Q: The target is a bacterial phage ABA sandwich domain-containing protein.

Target sequence: MNMGLNERRKIKEMQEVTLPGRVKEIEEICGAPIPYQVDWESMADDGQALNFVDNISCHRLNMALRMICQDDMGKQAVREGLKEVKLKNVKDRESMSLSFTGGVLEMHCAYALGAGGMFSDGEIRQLLEQRL

Starting nanobody, numbered sequentially: QVQLVESGGGLVQAGGSLRLSCAASGSDGSILFPGWYRQAPGKERELVAAITDDNTINYADSVKGRFTISRDNAKNTVYLQMNSLKPEDTAVYYCNFMFLKLNGDTISPSSYWGKGTPVTVSS

The predicted pose of the binder on its target:
């Protein structure tokens, strides 16, 4: 997919400002900066996907991390066990998935479906608490 | 495990009404994207009505204004009110729910279908 100039500018801003801000927030919550890897090309197909990455997916992950990290045991589990967060846009609800394997949290969301195409902070928390 | 049971079908004269119900049992999670589908003899299964978000409802063009989907979350039940029925509405009607289900390291949607309830609309 070829991205327009506006999308490329938004991606650059997210790479340089928005996502580093979210990584810093994670560091404040758990004590370690956990990086994002975003499939930017998948986001170009849906006009609101880039906004939803930050406003919903990153936000909900950090809400889940705040609950997990209410004590030192939770903070240590996240620091030692969560190595990377991967985000991808998918076209339909059947392709959605939330997985945690090998320290990598992968969120494949159907952003075009709005909030119903994304995982709640409760679902993210449930998966992480079972696997960390 | 999860079971979906449809009811409310039957034989009705054209212009009449039926109310279908679909009750889910054995689920621990939230119902995602509840919907009604139908399959007439020799045709592919088609969407009739679905709730695709908290407040977003999609109807097939052929049923708009005549059919109404609704849900009762306390009973894990979805309804289809069918008014002004036409012979072309004759089909087996199926409900479909999706649930987020944990399998190993992954939470993903799993789709469940009912057995179907026949609806026959006589001319």
């Amino acid at each position: 997919m070829n991205m327009g100039l506006n999308e490329r500018r938004k991606i650059k801003e997210m790479q340089e400002v928005t996502l580093p801000g979210r990584v810093k927030e994670i560091e404040e919550i758990c004590g370690a900066p956990i990086p994002y890897q975003v499939d930017w090309e998948s986001m170009a197909d849906d006009g609101q996907a880039l906004n939803f990455v930050d406003n919903i997916s990153c936000h909900r992950l950090n809400m889940a991390l705040r609950m997990i990290c209410q004590d030192d045991m939770g903070k240590q589990a996240v620091r030692e066990g969560l190595k990377e967060v991967k985000l991808k846009n998918v076209k339909d609800r059947e392709s959605m998935s939330l997985s945690f394997t090998g320290g990598v949290l992968e969120m494949h969301c159907a952003y075009a479906l709005g909030a119903g195409g994304m995982f709640s902070d409760g679902e993210i928390r449930q998966l992480l608490e079972q696997r960390l | 495990q999860v079971q979906l049971v449809e009811s409310g079908g039957g034989l009705v004269q054209a212009g009449g009404s039926l109310r279908l119900s679909c009750a889910a049992s054995g689920s621990d999670g939230s119902i995602l994207f509840p919907g009604w589908y139908r399959q007439a003899p020799g045709k592919e299964r088609e969407l009739v009505a679905a709730i695709t978000d908290d407040n977003t409802i999609n109807y097939a063009d052929s049923v708009k204004g005549r059919f109404t989907i609704s849900r009762d979350n306390a009973k894990n039940t979805v309804y289809l009110q069918m008014n002004s029925l036409k012979p072309e509405d004759t089909a087996v009607y199926y409900c479909n729910f999706m649930f987020l289900k944990l399998n190993g390291d992954t939470i993903s949607p799993s789709s469940y279908w009912g057995k179907g309830t026949p609806v026959t609309v006589s001319s």

A: All structures and binding outcomes here are computed rather than measured.

Q: Compared with the starting nanobody, does F33L/D53S/G104A/T106Q improve predicted binding?

A: No, it declines sharply. Originally, binder F33 rests against target R93, L113 and G116, and binder T106 against target S99, while binder D53 and G104 only graze the surface. The variant has no reliable pose, and no single mutation can be blamed.

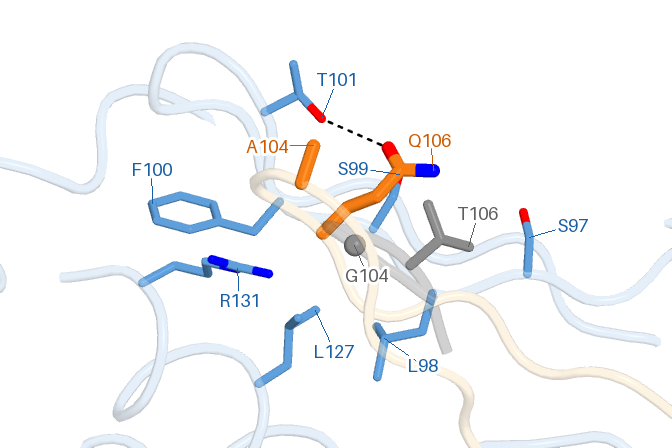
T106Q and G104A near target S99 and R131, with old side chains gray, new ones orange and target residues blue. Each close-up shows one of several predicted models, with close polar atoms joined by dashes; the discussion ignores those that don't recur across predictions.

Q: Briefly, F33Y and binding?

A: It is predicted to impair it. Tyrosine adds a hydroxyl to the CDR1 ring lying against target R93, L113 and G116. That group may fit poorly there, but the variant's placement is too uncertain to tell.

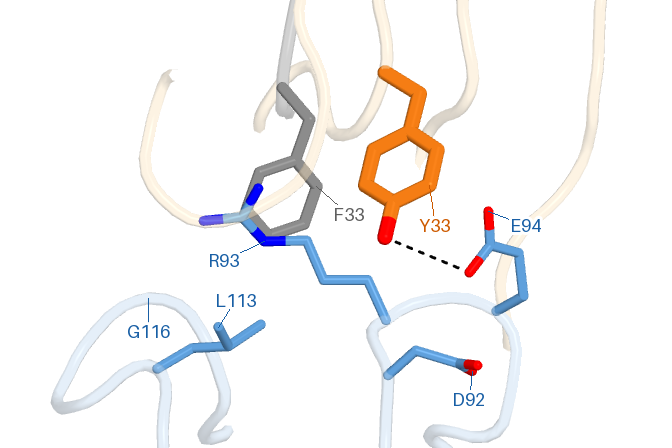
F33Y beside target R93, L113 and G116.

Q: Does F33H/D105N/T106I/S108R tighten or loosen the modelled complex?

A: It loosens it greatly. Besides replacing binder F33, it alters a CDR3 stretch running along a target strand: binder D105 hydrogen-bonds to target F100 and T101, while binder T106 and S108 lean on target S99 and S97. No dependable pose emerges to show which contacts suffer.

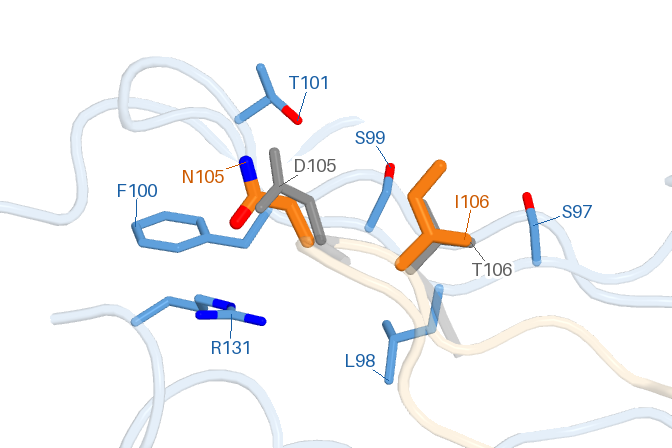
D105N and T106I along target S97 to T101.

Q: Is L102S worth synthesizing for tighter binding?

A: No, it is predicted to bind far worse. Binder L102, in CDR3, only brushes target L127 and Q130, and the variant cannot be placed reliably, so contacts don't explain so large a loss. Leucine's nonpolar bulk may help support the loop.

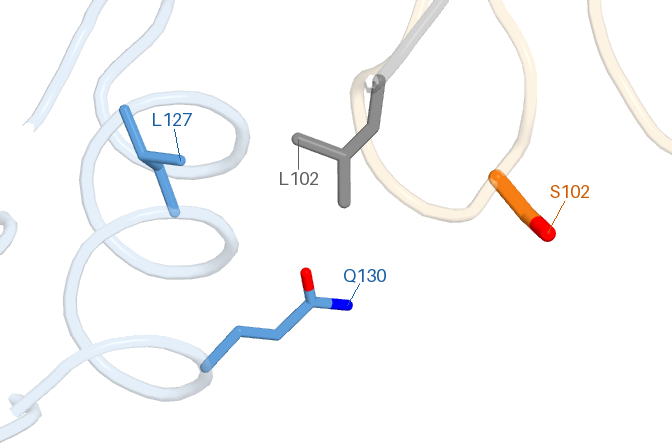
L102S laid onto the earlier pose, near target L127 and Q130.

Q: Does F33L/D53K/D105E/P109D make a better or a worse binder?

A: A much worse one in the prediction, with no clear pose. It removes the binder's F33 ring, reverses the charge at 53, lengthens the acid at 105 and replaces P109, which sits against target M96. Losing proline might also make CDR3 floppier, but the effects can't be separated.

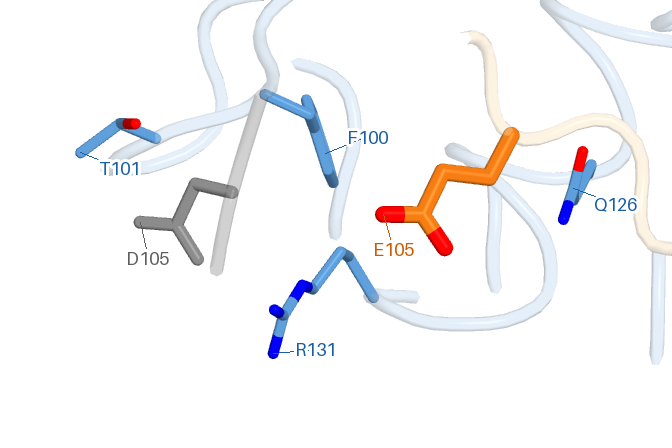
D105E laid onto the earlier pose, near target F100, T101 and R131.

Q: Against the working design, still the starting sequence, does G104R improve binding?

A: No, predicted binding declines. Binder G104 lies at the edge of contact with target R131. Arginine could bring like charges together or restrict the CDR3 backbone, though there is no trustworthy pose to confirm either.

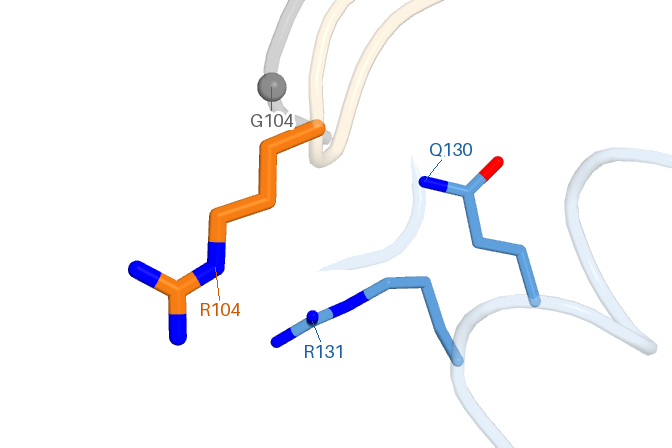
G104R near target Q130 and R131.

Q: What does I107V do to binding?

A: It impairs predicted binding severely. Binder I107 pairs its backbone with target L98 and also packs against it. Valine is just one carbon smaller, yet the variant finds no settled pose, suggesting that this strand pairing depends on a snug side-chain fit.

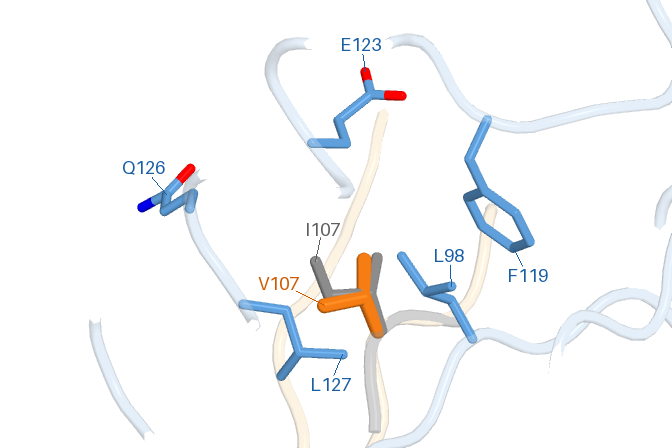
I107V among target L98, F119 and E123.

Q: In the model, does F33N/D53N/T106S/I107L tighten or loosen the complex?

A: It loosens it greatly, leaving the pose uncertain. The binder loses its aromatic ring beside target L113 and a methyl beside target S99, and its side chain against target L98 branches differently. Any of these, or D53N, could contribute.

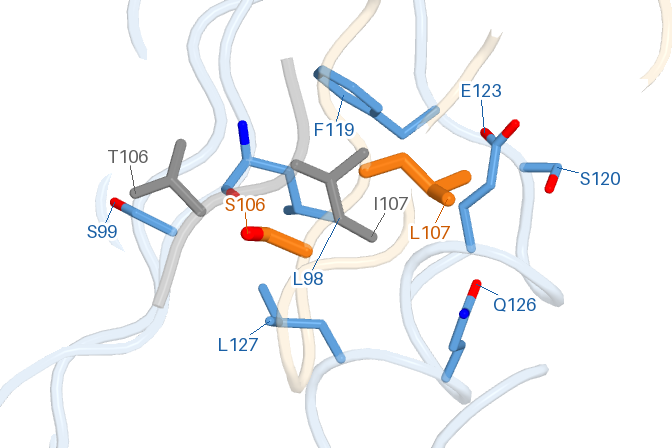
I107L and T106S laid onto the earlier pose, near target L98, S99 and F119.

Q: Would D53E/L100Q/D105T/I107V be worth making?

A: No, it is expected to bind much worse, and its placement is unresolved. It includes I107V, already damaging alone, and puts a polar amide where binder L100 meets target F119 and E123. Whether that or the other mutations add harm is unclear.

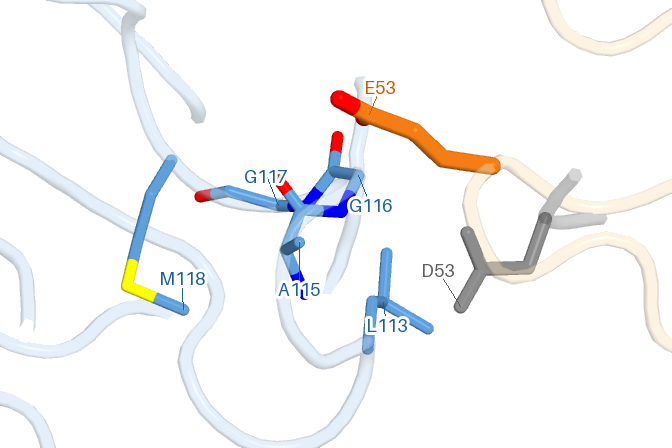
D53E laid onto the earlier pose, near target L113 and G116.

Q: Does S30R give a better or a worse binder?

A: A better one, by prediction. Binder S30, in CDR1, has no lasting target contact, whereas the long, positive arginine forms a salt bridge with target E123 and a hydrogen bond to the backbone of target M118. Binder L32 and I107 also gain packing against target M96 and E123, respectively. S30R enters the working design.

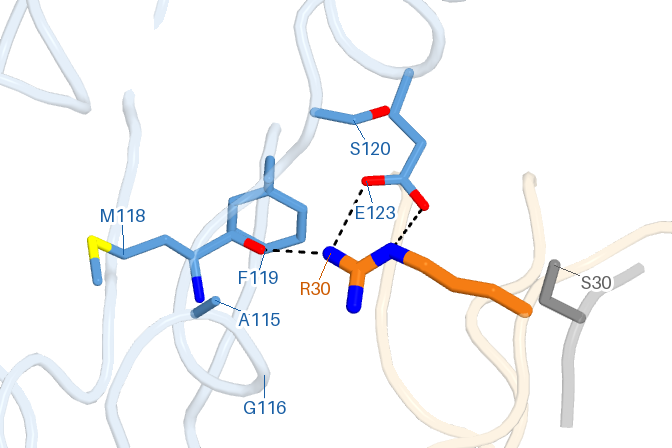
S30R with target M118 and E123.

Q: Compared with that working design, does I57K improve binding?

A: No, predicted binding is about on a par. Neither isoleucine nor lysine engages the target steadily from this CDR2 position, which probably explains the indifference. The mutation is not kept.

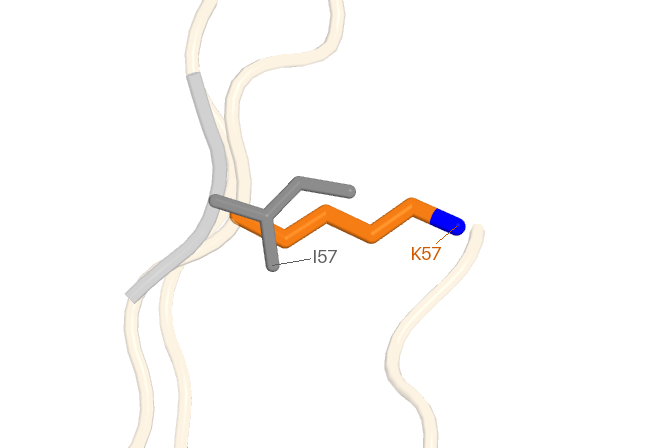
I57K, with no target residue close enough to draw.

Q: In short, M98Q/D105Q/T106L/I107R and binding?

A: It is predicted to impair it badly, with no convincing pose. In the working design, binder M98 lies against target R93 and E94, and binder I107 against target L98, F119 and E123. Arginine plausibly suits that second, largely nonpolar patch poorly, but it isn't tested alone.

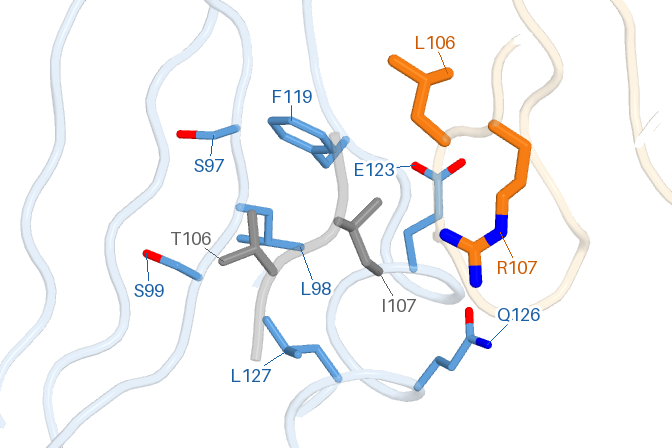
T106L and I107R laid onto the earlier pose, near target L98, S99 and F119.

Q: Does R30S/D53S/L102I/S108K tighten or loosen the computed complex?

A: It loosens it greatly. Reverting binder R30 removes its bonds to target M118 and E123, a likely part of the loss. Binder L32, F33 and position 53 also lose their packing on target M96, L113 and G116, respectively. Binder I102 holds no steady contact, while K108 still meets target S97.

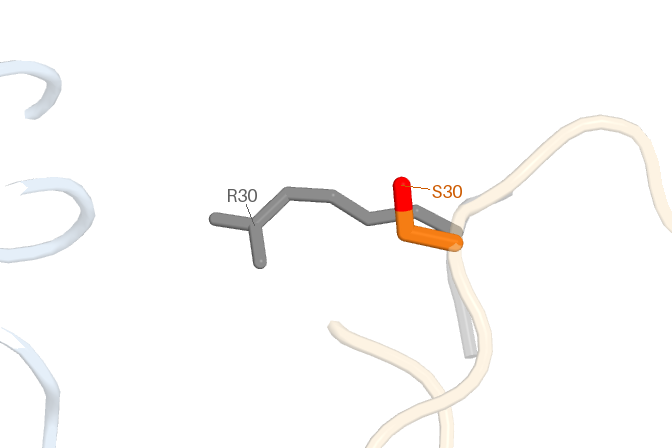
R30S, with the old binder laid onto the new pose and no target residue near enough to draw.

Q: Is D28V/F33R/K101E/D105N worth synthesizing for tighter binding?

A: Yes, likely so, as predicted binding improves. Binder position 33 trades its packing for a salt bridge with target E94. Binder N105 keeps the backbone bond to target F100 and hydrogen-bonds to target R131 instead of T101. Binder positions 28 and 101 make no steady contact before or after.

Elsewhere, target R93 gains packing from binder T52 and a salt bridge from binder D53, and binder R30 bonds to the backbone of target G116. Binder L32 and M98 lose their packing on target M96 and R93. The new charge pairs may drive the gain, but no mutation is isolated. All four are carried forward.

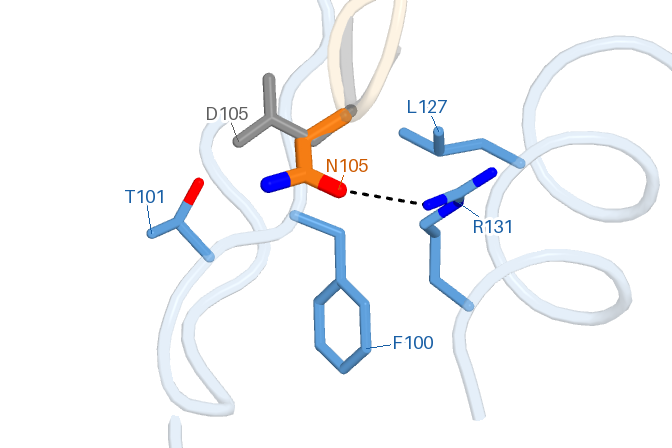
D105N near target F100, T101 and R131.

Q: Does P34M/D53S/T56I/S110K make the binder better or worse?

A: Better, in the prediction. Binder S53 gives up the salt bridge to target R93 and, like the new I56, only skims it. Binder positions 34 and 110 still lack steady contacts. Binder M98 regains target R93, while binder R30 loses its bond to target G116. These contacts don't readily explain the gain, but all four mutations join the working design.

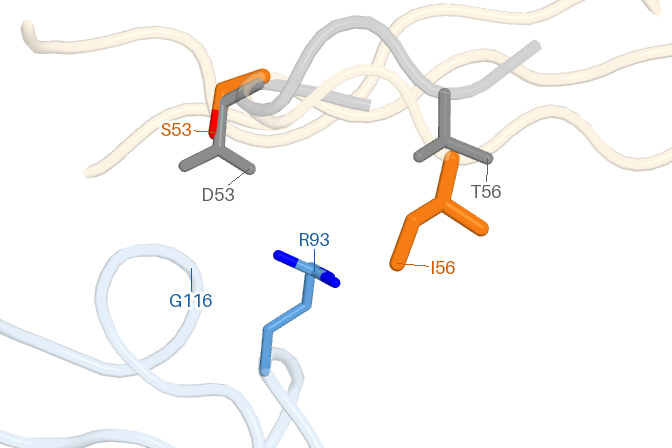
D53S and T56I near target R93 and G116.

Q: Does R30H/S53N/L102Y/N105G improve on that working design?

A: No, predicted binding declines. Binder H30 touches and hydrogen-bonds to target E123 but lacks arginine's salt bridge and its bond to target M118. Binder N53 gains a hydrogen bond to target R93. Binder Y102 shifts from target Q126 to L127 and Q130, hydrogen-bonding to the latter, and binder G105 retains the backbone bond to target F100. The shorter, mostly neutral histidine may cost more than the new bonds repay, though the other mutations could share the blame.

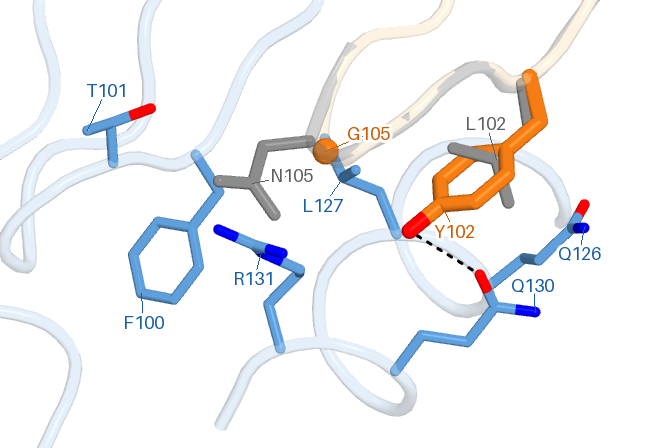
N105G and L102Y near target F100, L127 and Q130.

Q: And L102H's effect on binding?

A: It is predicted to impair it. Histidine rests on target Q126 as leucine does, but binder M98 loses its packing on target R93. Together with L102S, this suggests that the position prefers leucine to polar replacements, even when the local contact survives.

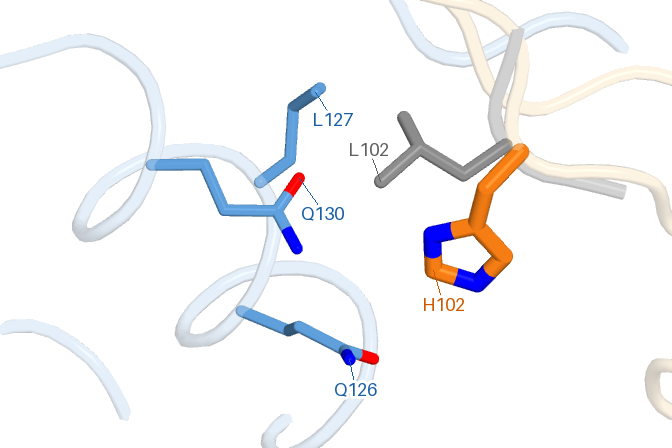
L102H beside target Q126, L127 and Q130.

Q: Which design is best overall?

A: The one carrying D28V/S30R/F33R/P34M/D53S/T56I/K101E/D105N/S110K. It is predicted to bind far better than the start, with a confidently modelled interface.

Final sequence: QVQLVESGGGLVQAGGSLRLSCAASGSVGRILRMGWYRQAPGKERELVAAITSDNIINYADSVKGRFTISRDNAKNTVYLQMNSLKPEDTAVYYCNFMFLELNGNTISPKSYWGKGTPVTVSS

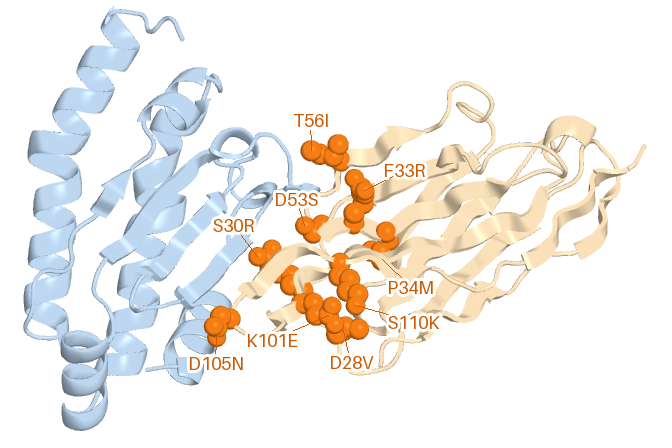
The whole final complex, with the target pale blue, the binder pale orange and side chains that differ from the start as orange spheres.

Q: What does this target want from a binder?

A: The predictions favor a CDR3 laid along the target's strand, with binder N105 and I107 bonding backbone to backbone with target F100 and L98, and binder T106 and S108 resting on target S99 and S97. Nonpolar side chains back this up: binder I107 against target L98 and F119, binder L100 against target F119, binder L102 against target Q126, and binder M98 against target R93 and E94.

Around that core, they favor complementary charges. Binder R30 pairing with target E123 has the clearest support. Binder R33 pairs with target E94, and binder D54 with target R93, though neither is tested alone.

They disfavor shortening binder I107 to valine, making L102 polar, or placing arginine at 104 or tyrosine at 33. Both variants that give up R30, alongside other mutations, also fare worse.